# Reading an antibody interface with ABC-three component system middle component 6

Our target is ABC-three component system middle component 6, from Pseudomonadaceae. The site is largely helical, with a short strand and some loops, and it mixes hydrophobic side chains with aspartates.

Here is the target sequence: MSMLTLDSDPVLNPVNIGAELISFMLSKESNRFQLDDLYRFVQGRFSVSYDVFAYTMDWLYLIGAVDMDERGVVQYAP

And here is our starting antibody Fv: VH: QVQLVQSGAEVKKPGASVKVSCKAFGYTSYYDSIHWVRQAPGQGLEWVGWIIPKYGDTRYAQKFQGRVTMTRDTSISTAYMELSRLRSDDTAVYYCARSRLFMLKALYSWGQGTMVTVSS VL: DIQMTQSPSSVSASVGDRVTIACQASQYFYNLHNWYQQRPGKAPQLLIYKANILKSGVPSRFSGSGSGTDFTLTINSLQPEDFATYYCQQATPLDLTFGGGTKLEIK

The two are predicted to dock like this:
Amino acid sequence: MSMLTLDSDPVLNPVNIGAELISFMLSKESNRFQLDDLYRFVQGRFSVSYDVFAYTMDWLYLIGAVDMDERGVVQYAP
Amino acid sequence: QVQLVQSGAEVKKPGASVKVSCKAFGYTSYYDSIHWVRQAPGQGLEWVGWIIPKYGDTRYAQKFQGRVTMTRDTSISTAYMELSRLRSDDTAVYYCARSRLFMLKALYSWGQGTMVTVSS
Amino acid sequence: DIQMTQSPSSVSASVGDRVTIACQASQYFYNLHNWYQQRPGKAPQLLIYKANILKSGVPSRFSGSGSGTDFTLTINSLQPEDFATYYCQQATPLDLTFGGGTKLEIK
């Protein structure tokens, strides 16, 4: 992926990345997650930067799927 | 309440570089991003790029790619924007502004602006 | 890049008037749409985020609406402090784009 090219890759769709994040969270015993751990999962799974991860998290928050406390602990909310 | 305080006005000649600082006061989250937005005299707002202080990650608008570098020093809660090979049309007020996770990239807090004048 | 078309570019109005400013995005990006107010000589200030949520401290005479690619800012019963320039803004995962601005002037 070129540093000088806008990324129009479908993998940047927050629905796809968000679905994989939800599946990852549901596979665990806890519903509480460190933000860094979720970022590492997305980074490894999709090879995307933090800005794409943050956009996806904003979208998950908008639809009511996640919340986060002031320490960066994410909760799966549905 | 977080305040963003920027460095003072700069006068530069064409071909030079300028480095503007943006210091955050009060409680801040490392997960916040710092954006840089410029405004030429009488013109609208133009996004330059952002930096994520926690990770050092950056993204620059295509127009500025290759001329802008954004850095930070987390020990003093300060972000920097350096613009090189200045031209007269880079004359503008340069703002830093913050966005935060779950605010949908809204720039909720702005610095006071730094006037950069590029003239012969 | 998203292109943002903001209209009108300027409007003259009187205190007490109702004003509506429109913004249209070239692409849909999940309603990540924000509005800013900039008074002369000052930095911009966030007014509305998520298309219709007022930032804390913003008077209720301001309202935002819209979805998809079409968004509006409405100011009911203009006050002297409302004469400013207004910008819409939308974000993609990678960048931000501002509308061209609407200058609201006293008639």

Every structure and binding outcome here is computed, and none comes from an assay. I call antibody residues heavy or light, numbered sequentially along each chain. Each trial alters the best design so far, the template, which changes only when I say so.

## Around target D51 and Y55

We begin with heavy W50M in CDR-H2, where the tryptophan rests against target D51. When it comes to this substitution, predicted binding stays where it was. Methionine only grazes D51, while heavy D57 gains a hydrogen bond to the backbone of target Y50. The large ring seems dispensable.

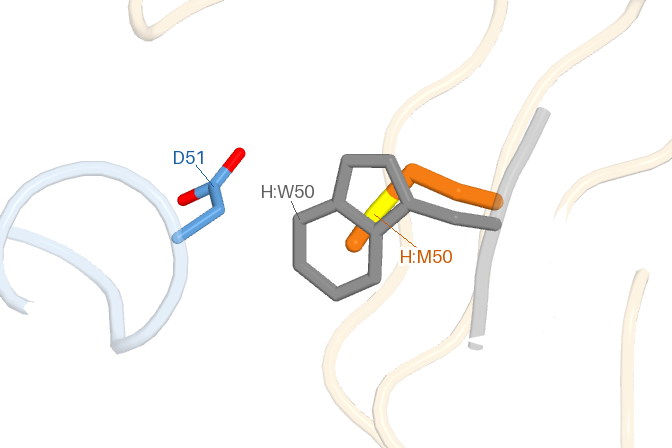
Heavy W50M beside target D51, with the old side chain gray, the new one orange and the target blue. Only one of the repeated predictions is pictured each time, with dashes for its possible hydrogen bonds; only those that persist from model to model count as bonds in the text.

Next is light T92S in CDR-L3, where threonine just brushes target Y55. With serine in place, modelled binding is about the same as for the template. Serine brushes Y55 too, so the missing methyl group probably contributes little.

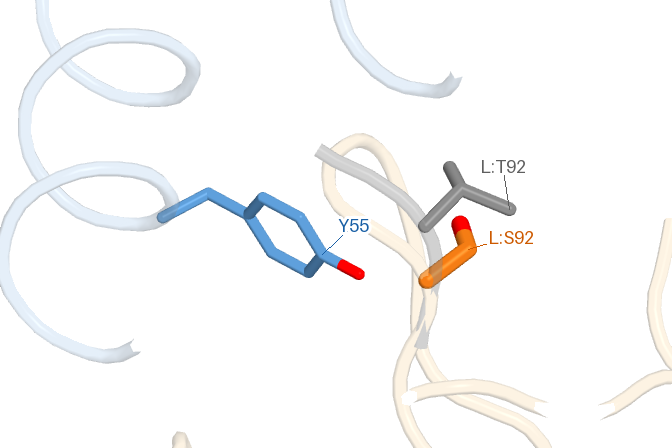
Light T92S beside target Y55.

## CDR-H3 and target Y61

Consider heavy F102G. The phenylalanine lies against target M57, D58, Y61, D67 and M68, and its backbone hydrogen-bonds to D58. In this variant, predicted recognition is far poorer. The complex cannot be modelled reliably, but glycine presumably leaves a hydrophobic patch uncovered and loosens the loop.

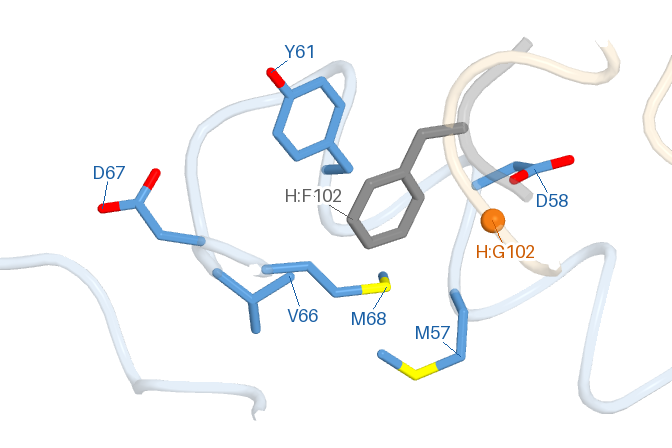
Heavy F102G among target M57, D58, Y61 and M68.

## CDR-H2 and CDR-L3

This trial pairs heavy I52V with light L94I. The isoleucine touches target Y50, and the leucine touches target L12. With both substitutions installed, we have a predicted superior binder, which becomes the template.

Valine keeps target Y50, while light I94 only skims target L12, D51 and V52. Heavy W50 and D57 now engage target Y50, and light K50 reaches target L62. The interface may be settling differently, though we cannot credit either substitution alone.

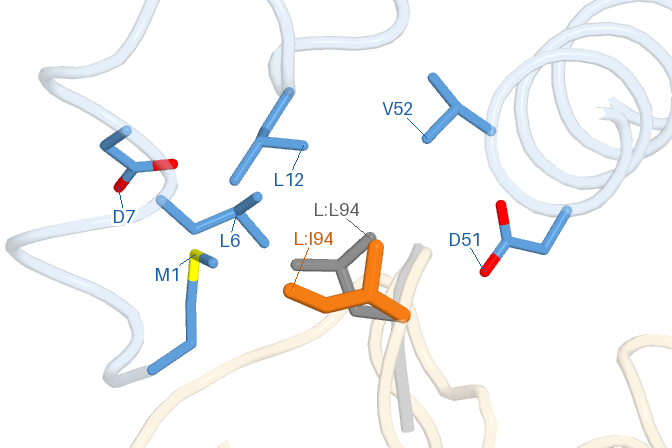
Light L94I near target L12, D51 and V52.

## Around target L35

Now, heavy L101F in CDR-H3, where leucine nestles against target L35, A54 and M68. Computed binding gets worse. The ring keeps those partners and adds target Y50, F53 and M57, but light Y30 loses target Y55 and light K50 loses target L62. Extra bulk here may shift the light chain, so more local contact need not help.

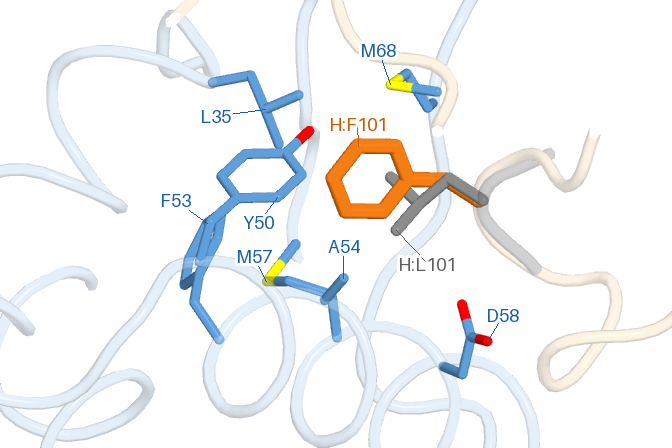
Heavy L101F among target L35, Y50, F53, A54, M57 and M68.

Heavy Y31H changes a CDR-H1 tyrosine that meets target L35, M68 and G72 and hydrogen-bonds to the G72 backbone. With histidine in place, expected binding roughly matches the template's. Histidine touches target L35 and Y50, suggesting that a smaller ring suffices and the hydrogen bond is optional.

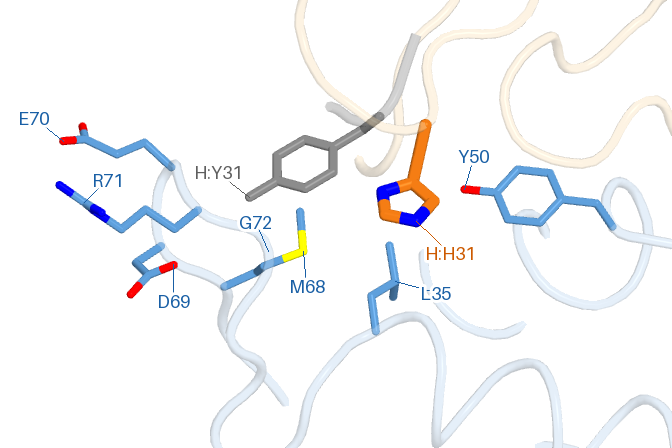
Heavy Y31H near target L35, Y50, M68 and G72.

## Around target Y55 and Y39

Take light Y30T in CDR-L1, where tyrosine leans on target P14 and Y55. In this variant, modelled recognition is essentially intact. Threonine finds no lasting partner, while light I94 closes on target L12, which may offset the loss.

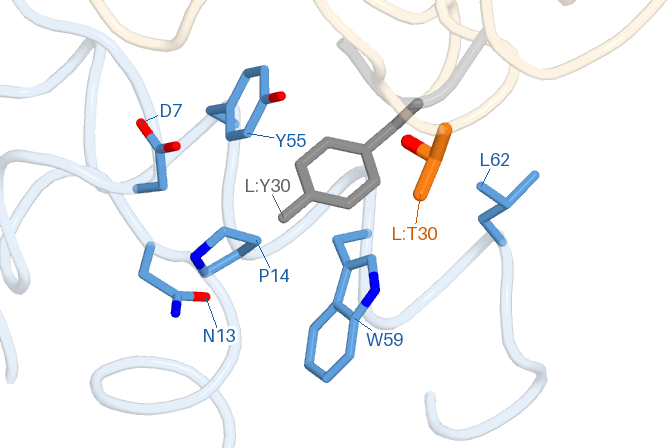
Light Y30T with target N13, P14, Y55 and W59.

Heavy D57E comes with light P93S. The aspartate hydrogen-bonds to target Y39 and the Y50 backbone, and the proline sits against target V52 and Y55. With both installed, the prediction is a roughly equivalent binder. Glutamate preserves both hydrogen bonds, plausibly because it keeps the carboxylate. Serine only grazes target V11 and Y55, so the proline's packing appears dispensable in this pairing.

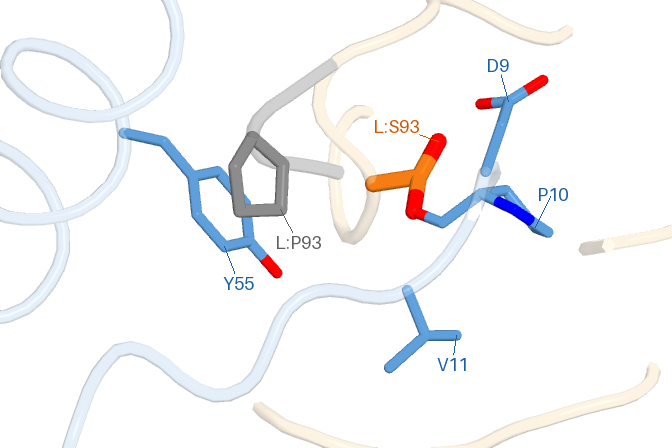
Light P93S near target V11 and Y55, with the old binder laid onto the new pose.

## Around target D58

Here we combine heavy L104K with light Y28W. The CDR-H3 leucine touches target D58 and hydrogen-bonds to it through the backbone, while the CDR-L1 tyrosine has no consistent partner. When it comes to this pair, predicted binding gets far worse. No trustworthy arrangement emerges, so contacts cannot explain the drop. Lysine near an aspartate sounds attractive, yet either substitution could be responsible.

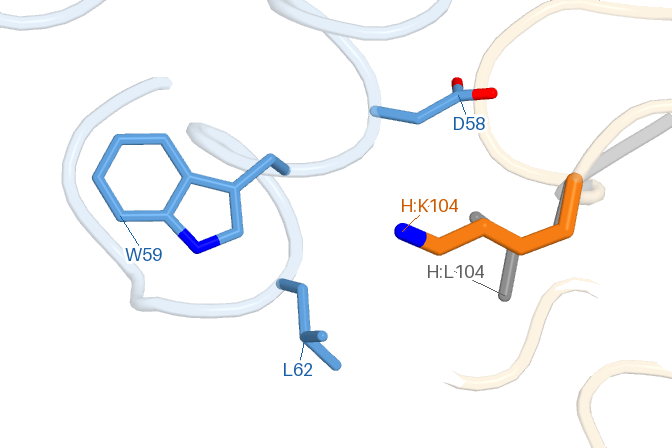
Heavy L104K beside target D58, W59 and L62.

Heavy L104Q changes that same leucine against target D58, this time alone. With glutamine in place, computed binding is stronger than for the template, and we carry it forward.

The backbone hydrogen bond survives, although the packing against target D58 goes. Light N31 takes over target Y55 from light Y30 and L32, and light L32 replaces light K50 at target L62. A neutral polar side chain may suit this acidic spot better and let the neighbouring loop resettle.

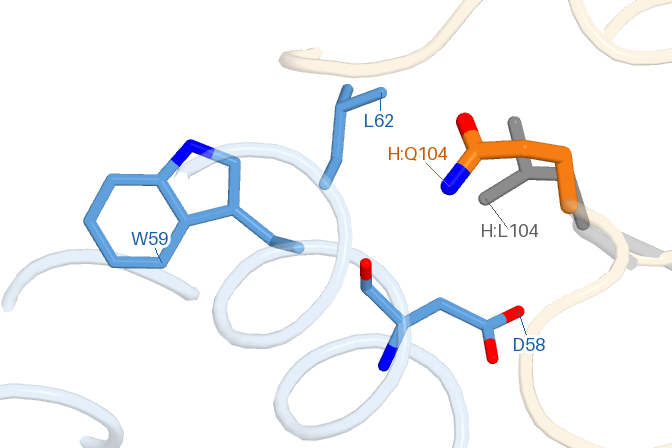
Heavy L104Q beside target D58, W59 and L62.

## Against target Y50 and Y55

Back in CDR-H2, heavy V52S replaces the valine touching target Y50. In this variant, predicted recognition is better, and it becomes the template. Serine still touches Y50, so the contacts do not explain the gain. Perhaps a small polar group sits more comfortably beside that ring.

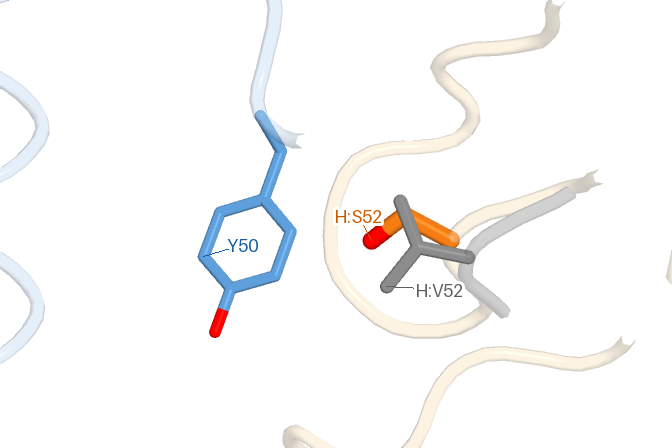
Heavy V52S beside target Y50.

In CDR-L3, light A91E replaces an alanine that lightly meets target Y55. With glutamate installed, we expect a far inferior binder. The antibody cannot be placed with confidence. My inference is that a long, charged side chain lacks room or water here, on a target face that already carries acidic groups.

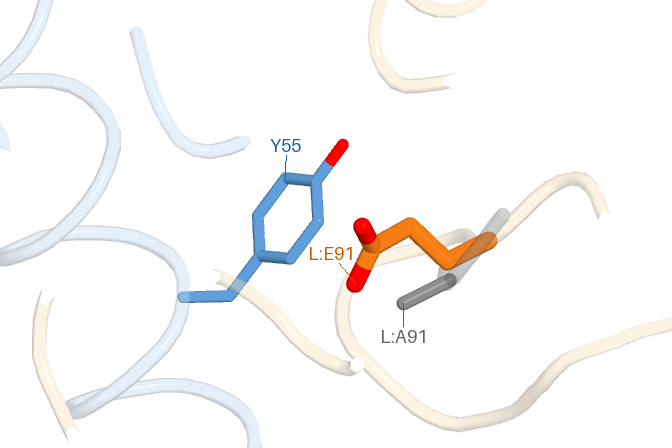
Light A91E beside target Y55.

## The heavy-chain aromatics

Now take heavy Y55W with heavy F102W. The CDR-H2 tyrosine hydrogen-bonds to target D36 and lies against target Y39, R40 and Y50. The phenylalanine covers target M57, Y61, V66 and M68, with its backbone bonded to target D58. For this pair, modelled binding gets far worse.

Heavy W55 loses the hydrogen bond and target R40, and heavy W102 loses target V66. Heavy Y31 and K54 pick up target D36, but hydrogen bonds disappear between heavy K105 and target D51, and between light F29 and target Y55. Larger rings may unseat the interface, though we cannot separate their effects.

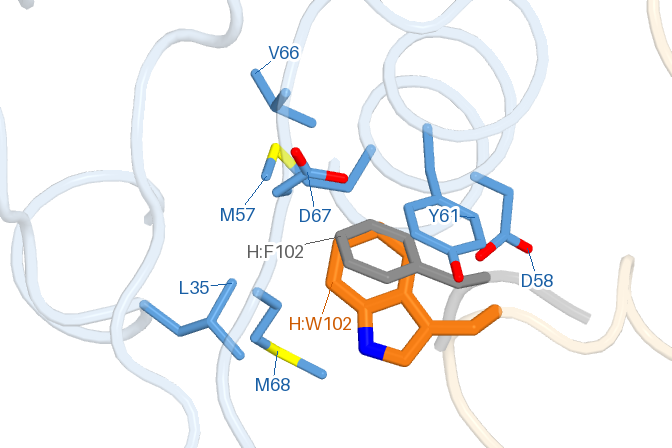
Heavy F102W among target M57, D58, Y61, V66 and M68.

## CDR-L1 and the target's N-terminal stretch

Light F29L replaces a phenylalanine that rests on target L4 and L6 and hydrogen-bonds through its backbone to target Y55. With leucine in place, predicted binding is far weaker than for the template. Leucine holds no stable contact, light N31 loses target Y55, and heavy K105 loses its bond to target D51. The ring's reach and shape probably anchor this loop in a way that hydrophobicity alone cannot.

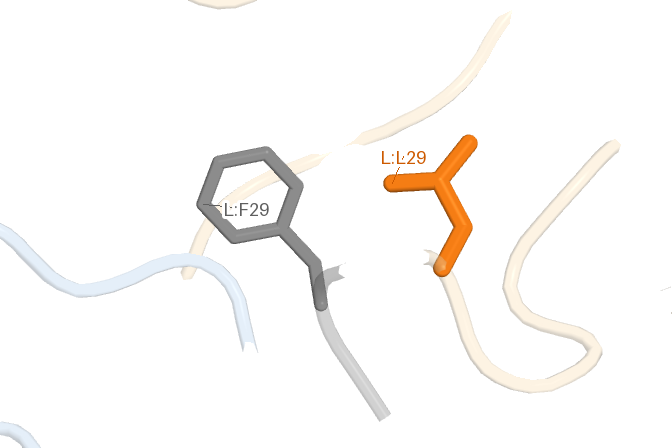
Light F29L, with the old binder laid onto the new pose.

Next door is light Y30M, where the tyrosine now touches target P14 and V15. In this variant, computed recognition is poorer. Methionine turns to target Y55 and W59, and the hydrogen bonds from light F29 to target Y55 and heavy K105 to target D51 vanish. Since threonine is tolerated on an earlier template, methionine may be pulling the loop aside, or the tyrosine may matter more in this one.

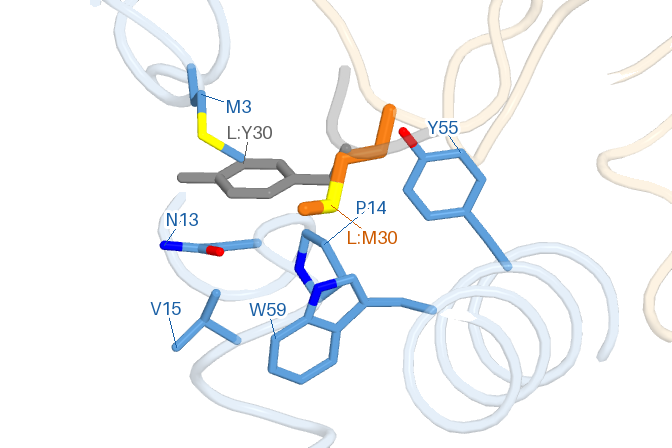
Light Y30M among target P14, V15, Y55 and W59.

## CDR-H2 and target S49

Heavy R59K replaces an arginine that hydrogen-bonds to target S49 and lies against target D51, forming a salt bridge. With lysine installed, the prediction is an inferior binder. The salt bridge remains, but the hydrogen bond and packing go. Arginine's broad guanidinium group likely serves both neighbours at once, so matching its charge is insufficient.

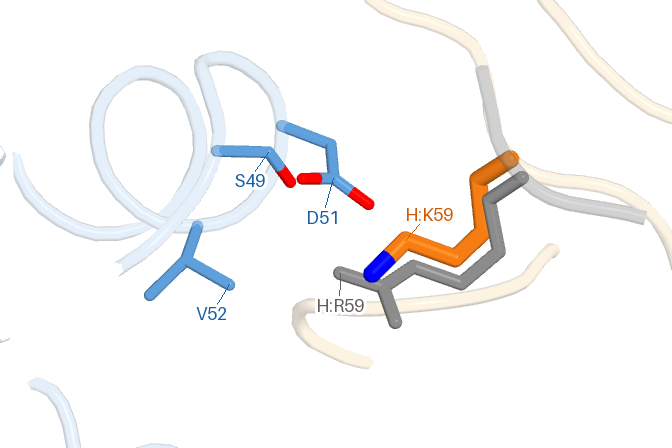
Heavy R59K beside target S49, D51 and V52.

## The whole interface

The best design carries heavy I52S, reached through valine, along with heavy L104Q and light L94I. Its predicted binding is far better than the start's, and its interface is modelled with confidence.

Here is its sequence: VH: QVQLVQSGAEVKKPGASVKVSCKAFGYTSYYDSIHWVRQAPGQGLEWVGWISPKYGDTRYAQKFQGRVTMTRDTSISTAYMELSRLRSDDTAVYYCARSRLFMQKALYSWGQGTMVTVSS VL: DIQMTQSPSSVSASVGDRVTIACQASQYFYNLHNWYQQRPGKAPQLLIYKANILKSGVPSRFSGSGSGTDFTLTINSLQPEDFATYYCQQATPIDLTFGGGTKLEIK

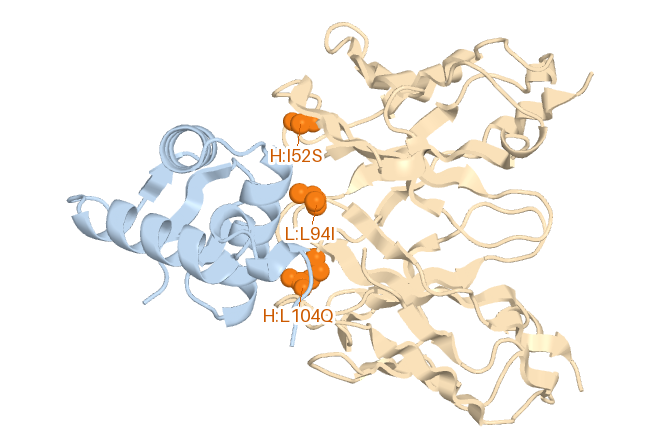
The final complex, with the target pale blue, the binder pale orange and side chains that differ from the start as orange spheres.

So what does this target want? The predictions favor phenylalanine at heavy 102, over target M57, Y61 and M68, and at light 29, against target L4 and L6. They prefer leucine to phenylalanine at heavy 101, and arginine to lysine at heavy 59, spanning target S49 and D51. They also favor a small serine at heavy 52 and a neutral glutamine at heavy 104, whose backbone meets target D58. Heavy 31 and 50 and light 92 tolerate the alternatives tried.

The predictions argue against stripping either phenylalanine of its ring, placing glutamate at light 91, or placing methionine at light 30. They also disfavor tryptophans together at heavy 55 and 102, and lysine at heavy 104 together with tryptophan at light 28, although those warnings apply only to the pairs.